# Editing a minibinder against a phage tail assembly protein

The target is a phage tail assembly protein from Brevundimonas.

Target sequence: MSDDAQTAEKKRLTVNVPLDTAIMRGKQEIKSLTLRKPKGGALSGVKTVDLLNLDLVAASKVVPRISSPRITAQEFLDMEAEDCVAVAGEVAAFLLQKRQKVEHGLEA

Starting binder sequence: MSRAARLARKALELAEKAGGDPNIIIQIRYLVRKAERLEREGEDEEPVERVEALARYHIREYEEKLA

Predicted starting complex, target first:
Amino acid sequence: MSDDAQTAEKKRLTVNVPLDTAIMRGKQEIKSLTLRKPKGGALSGVKTVDLLNLDLVAASKVVPRISSPRITAQEFLDMEAEDCVAVAGEVAAFLLQKRQKVEHGLEA
Amino acid sequence: MSRAARLARKALELAEKAGGDPNIIIQIRYLVRKAERLEREGEDEEPVERVEALARYHIREYEEKLA
């Protein structure tokens, strides 16, 4: 059934990144970000090599397009460096992710 | 030690040897810690594969710089 394939695809399409220091938004604390795998539109105006090299300005353009809860570029840049790098690293990992294998035994 | 942890530690060794970008070194240290946590927690394939892919990318980059 396509439901099983959709569930497996979801697991490859998101990552949750716990933050060492919560982002404060009024009374609310954001203690983690869930990032979606960026599609081409989320990468618009951004060089993928800059994301792979952890250019935090490049990451600050992509992260707001893919995070849940949504955060602004400034909120991302105001995070502690270790949290910025953890989030930017997961964005980079999506760019290196192997294509979804389906049923061909192309495991690795 | 898991393969993800071995790759992440190799990436770190090479980055430090090459005098790599401090932000990239910080990220590689995060990868080492993530790989070690995943090993302790009985990891799912997807988080492990993400660590391995990025570790391999950094290994290749720094091996080229040191060559």

All structures here, and all verdicts on whether an edit strengthens, weakens or maintains binding, come from computation rather than measurement.

## 1. What do Y30->E and E49->T do together?

In the starting binder, which is the first working design, Y30 rests on target A86 and hydrogen-bonds to target E90, while E49 has no lasting contact. The mutant scores far below it, with no reliable placement on the target. A negative charge beside target E90 is a plausible cause, though the two edits are not separated.

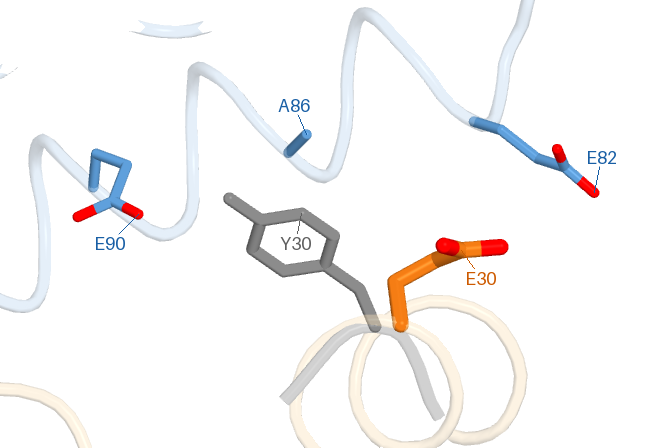
Y30->E overlaid on the earlier pose, with the old side chain gray, the new one orange and target E82, A86 and E90 blue. Only one of the repeated predictions is pictured each time, with dashes for its possible hydrogen bonds; a bond that most other predictions lack is treated as absent in the text.

## 2. How does E46->N fare?

Binder E46 lies against target R12 and forms a salt bridge with it. The mutant ranks about level with the working design and is not adopted. Asparagine touches target K11 and R12 and hydrogen-bonds to the K11 backbone, which may make up for the lost charge pair.

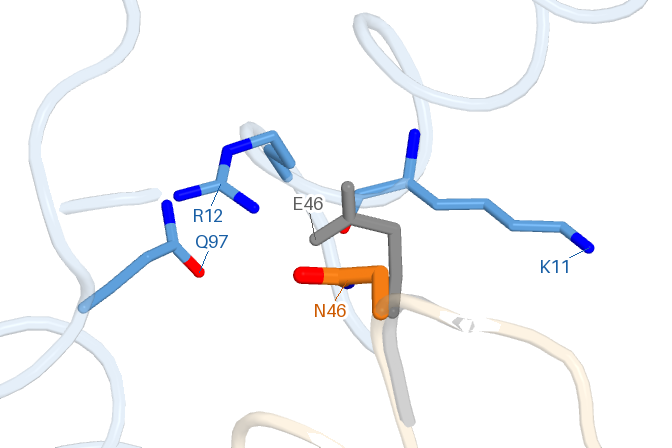
E46->N beside target K11, R12 and Q97.

## 3. What follows from E49->T with R50->Y?

In the binder's third helix, E49 has no steady partner, whereas R50 lies across target A93 and F94 and hydrogen-bonds to Q97. The pair is predicted to impair binding severely. No dependable complex emerges. A rigid ring may be unable to copy arginine's flexible reach, but E49->T could also contribute.

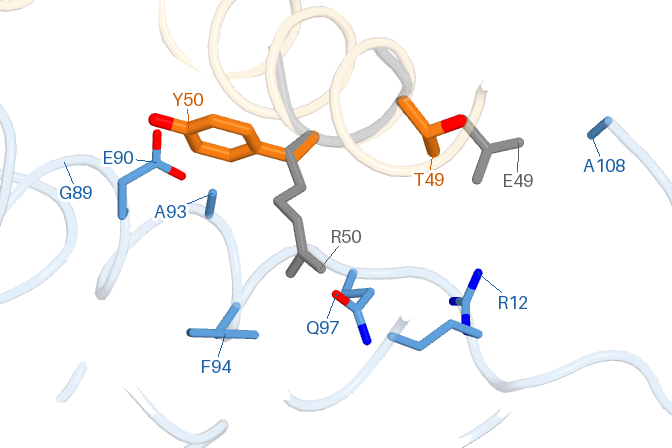
R50->Y and E49->T overlaid on the earlier pose, near target E90, A93, F94 and Q97.

## 4. What does K34->F change?

K34, in the binder's second helix, forms a salt bridge with target E90. This mutant ranks far lower than the working design, and its position on the target is uncertain. Phenylalanine cannot pair with a carboxylate, suggesting that the bridge is an important anchor.

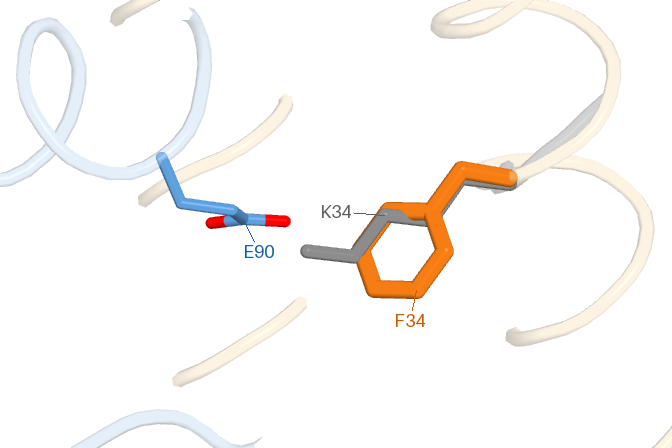
K34->F overlaid on the earlier pose, beside target E90.

## 5. How does Y57->I compare?

Binder Y57 sits against target L52 and L96. Isoleucine is predicted to diminish binding sharply, leaving no trustworthy pose. Although hydrophobic, its short, branched side chain probably cannot span the two leucines.

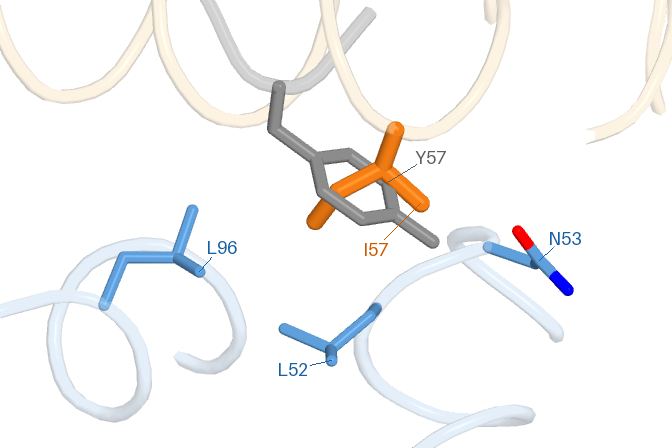
Y57->I with target L52, N53 and L96.

## 6. What comes of combining E46->D and R50->M?

Binder E46 pairs with target R12, and binder R50 contacts target A93, F94 and Q97. The mutant scores far below the working design and has no convincing bound arrangement. Aspartate shortens one side chain and methionine removes the other's charged tip; either or both could be responsible.

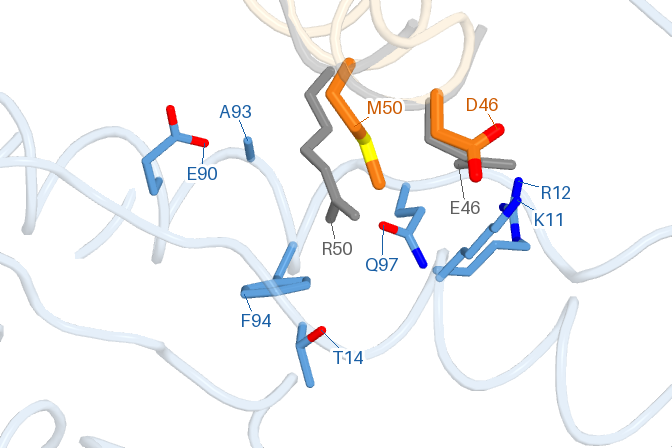
R50->M and E46->D overlaid on the earlier pose, near target R12, A93, F94 and Q97.

## 7. What is the effect of I26->R?

I26, in the binder's second helix, touches target V85. The edit is predicted to boost binding greatly, and this mutant becomes the working design.

Arginine keeps the V85 contact, extends to target A81 and E82, and forms a salt bridge with E82. Its hydrocarbon stem probably stands in for isoleucine while its tip adds a charge pair. Elsewhere, binder Y30 settles against target E90, and binder R50 leans on target Q97 and hydrogen-bonds to the R12 backbone. Binder E46 loses its salt bridge to target R12.

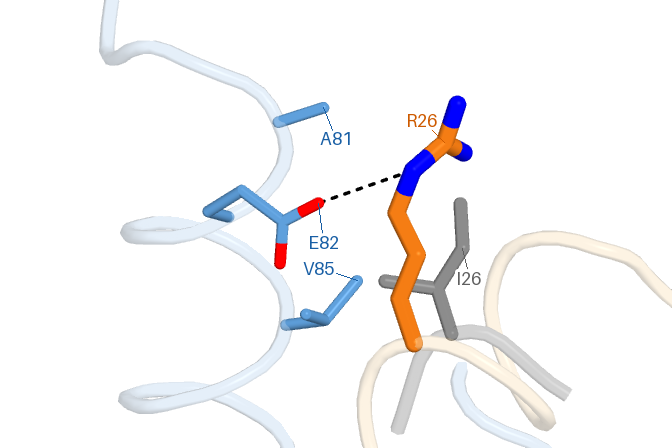
I26->R with target A81, E82 and V85.

## 8. Where do P47->N and Y57->R lead?

In the working design, binder P47 touches target K11, while binder Y57 rests on target L52 and L96 and hydrogen-bonds to N53. The mutant ranks higher, so both edits are carried forward alongside R26.

Binder N47 only grazes target V15, and R57 retains the tyrosine's partners. Given the isoleucine result, length and a polar tip seem to matter more at 57 than a ring. Binder E46 now meets target K11 and regains its R12 bridge. Binder R50 reaches target V15 but gives up hydrogen bonds to Q97 and the K11 and R12 backbones. The gain cannot be assigned to either edit alone.

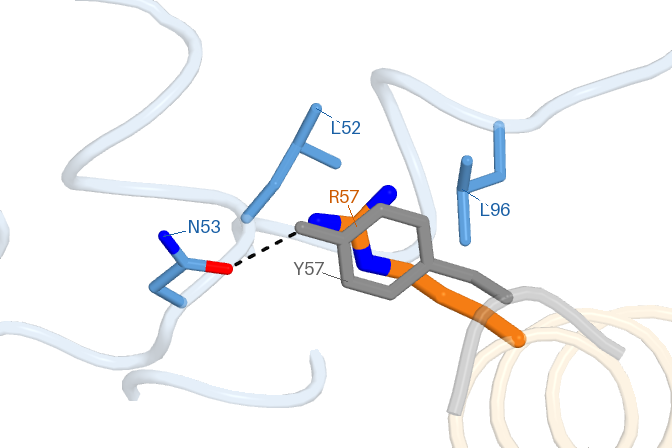
Y57->R with target L52, N53 and L96.

## 9. What happens with Y30->R?

Binder Y30 covers target A86 and E90 and hydrogen-bonds to the latter. Arginine is predicted to impair binding heavily, and the complex cannot be modelled with confidence. A complementary charge near E90 is apparently not enough; the ring's fit over the small A86 may matter more.

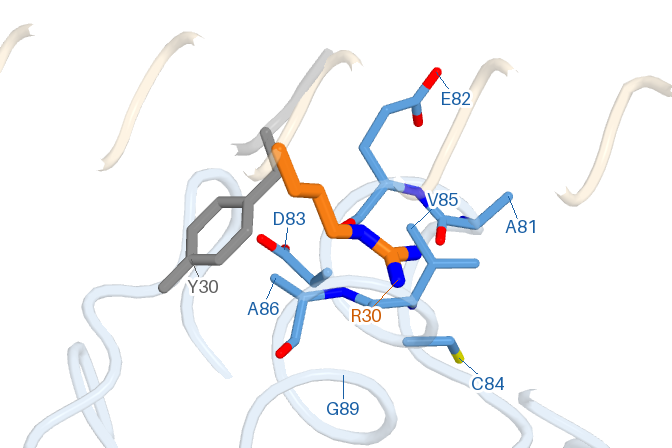
Y30->R overlaid on the earlier pose, near target E82, V85, A86 and G89.

## 10. How do R26->L and Y30->F perform?

Binder R26 contacts target A81 and bridges to E82, while binder Y30 lies on target A86 and E90, hydrogen-bonding to E90. The mutant ranks far lower than the working design, with no settled pose. Both edits remove polar links to target glutamates, a likely reason for the drop, although their shares are unknown.

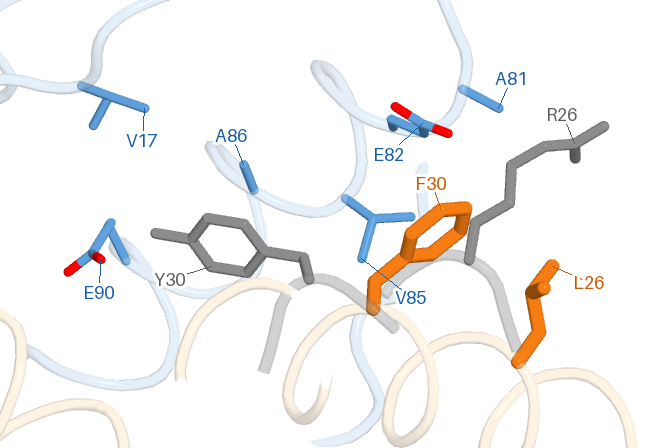
Y30->F and R26->L with target A81, E82, V85, A86 and E90.

## 11. What does the charge reversal E46->R do?

Binder E46 touches target K11, pairs with R12 and hydrogen-bonds to Q97. The mutant scores far below the working design. The binder shifts, R46 finds no stable partner, and binder R50 loses its contact with target V15 and its hydrogen bond to the E90 backbone. Binder A53 also leaves target L96. Since neutral asparagine is tolerated in the starting design, repulsion from target K11 and R12 is a likelier cause than the missing bridge alone.

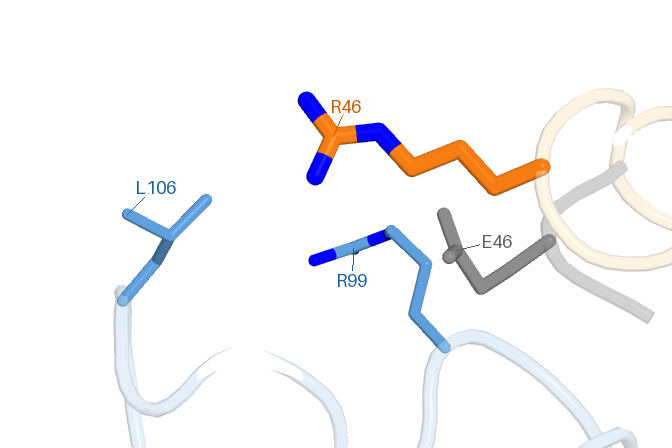
E46->R with the old binder overlaid on the new pose, showing target R99 and L106.

## 12. What about E49->D with L54->H?

Binder E49 makes no consistent contact, while binder L54 nestles among target G89, A92, A93 and L96. Together the edits are predicted to diminish binding greatly, and no reliable pose results. Polar histidine probably suits this nonpolar patch poorly, though the aspartate's role is not isolated.

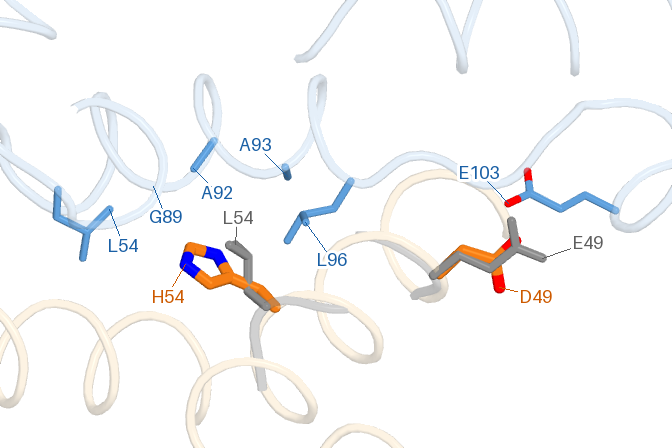
L54->H and E49->D overlaid on the earlier pose, near target G89, A92, A93 and L96.

## 13. How does the design respond to L54->A?

Here only binder L54 changes, at its seat on target G89, A92, A93 and L96. The mutant ranks far lower, with its placement in doubt. The target's small glycine and alanines likely leave a hollow that leucine fills and alanine cannot.

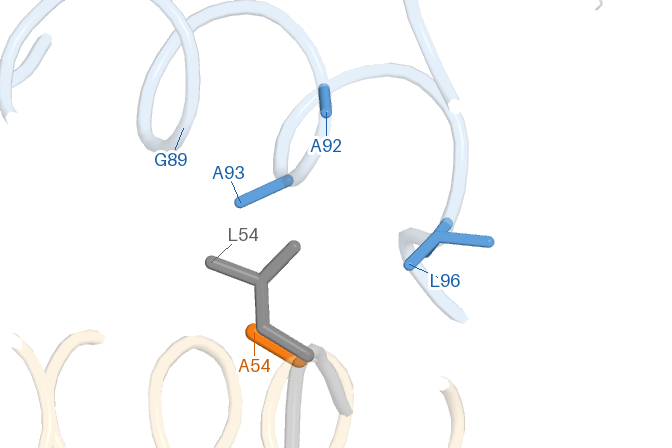
L54->A overlaid on the earlier pose, facing target G89, A92, A93 and L96.

## 14. What results from R50->K?

Binder R50 lies on target V15, A93 and F94, and holds E90 by a salt bridge and a backbone hydrogen bond. Lysine is predicted to impair binding substantially.

It keeps A93 and F94 and hydrogen-bonds to the target T14 backbone, but no longer engages V15 or E90. Binder L54 loses target A93, while binder D44 gains a salt bridge to target K11. Charge alone seems insufficient here, perhaps because arginine's broad tip can bond in several directions at once.

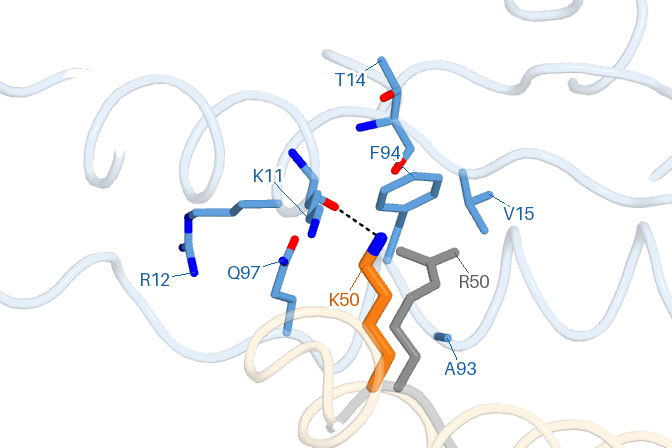
R50->K with target T14, V15, A93 and F94.

## 15. How does E49->F turn out?

Binder E49 has no regular contact with the target. With phenylalanine there, the mutant scores far below the working design.

The ring meets target L96, Q97 and K98, and binder D44 touches target K11. Meanwhile, binder R50 trades target V15 and E90 for hydrogen bonds to the R12 and T14 backbones. As with R50->K, losing that hold may outweigh the new contacts.

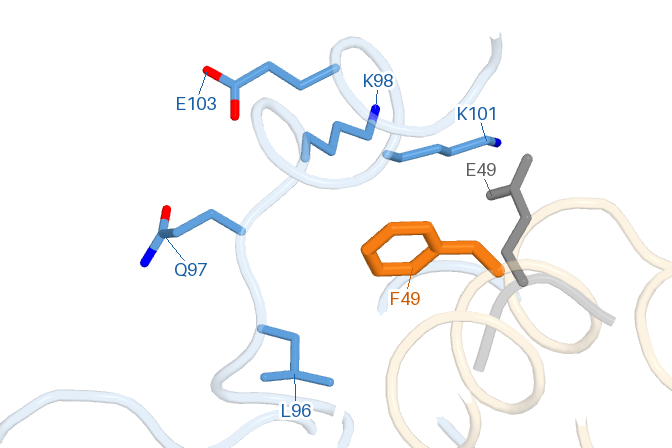
E49->F with target L96, Q97 and K98.

## 16. What does H58->E bring?

Binder H58 only brushes the target's L54. The edit is predicted to diminish binding strongly, and no credible pose is found. So slight a contact does not explain a drop this large.

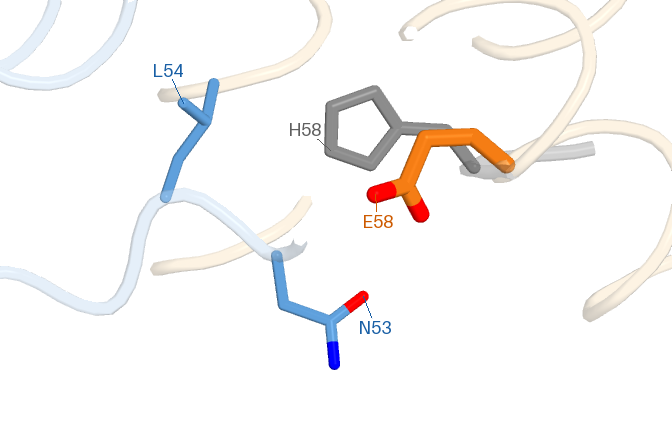
H58->E beside target N53 and L54.

## Which design ranks highest overall?

The best design is mutant 8, which carries I26->R, P47->N and Y57->R. It scores far above the start, and its interface is predicted with confidence.

Its sequence: MSRAARLARKALELAEKAGGDPNIIRQIRYLVRKAERLEREGEDEENVERVEALARRHIREYEEKLA

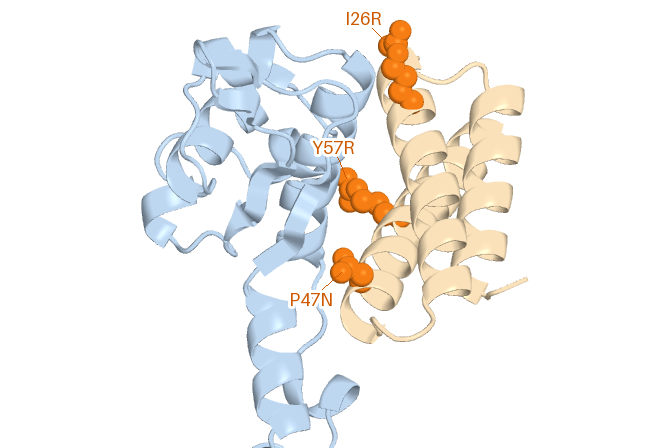
The whole complex, with the target pale blue, the binder pale orange and the side chains from I26->R, P47->N and Y57->R as orange spheres.

## What does this target want from a binder?

The predictions favor two helices that cover the target's largely nonpolar surface from V85 to L96 and pair with the nearby glutamates. On the binder's second helix, they favor arginine at 26 for target E82, and tyrosine at 30 and lysine at 34 for target E90. Binder N23 and Q27 also touch target V85, but neither is tested by an edit.

On the third helix, they favor arginine at 50 to link target V15, E90, A93 and F94, and leucine at 54 to fill the space by target G89, A92 and A93. Position 57 appears to need a long side chain with a polar tip, arginine or tyrosine, across target L52, N53 and L96. Position 46 accepts glutamate or, in the starting design, asparagine.

The predictions argue against positive charge at binder 46, glutamate at 58, shorter side chains at 54 and 57, arginine at 30, and phenylalanine at 34 or 49. Even lysine at 50 is disfavored, and added contacts do not guarantee better predicted binding when existing ones are lost along the way.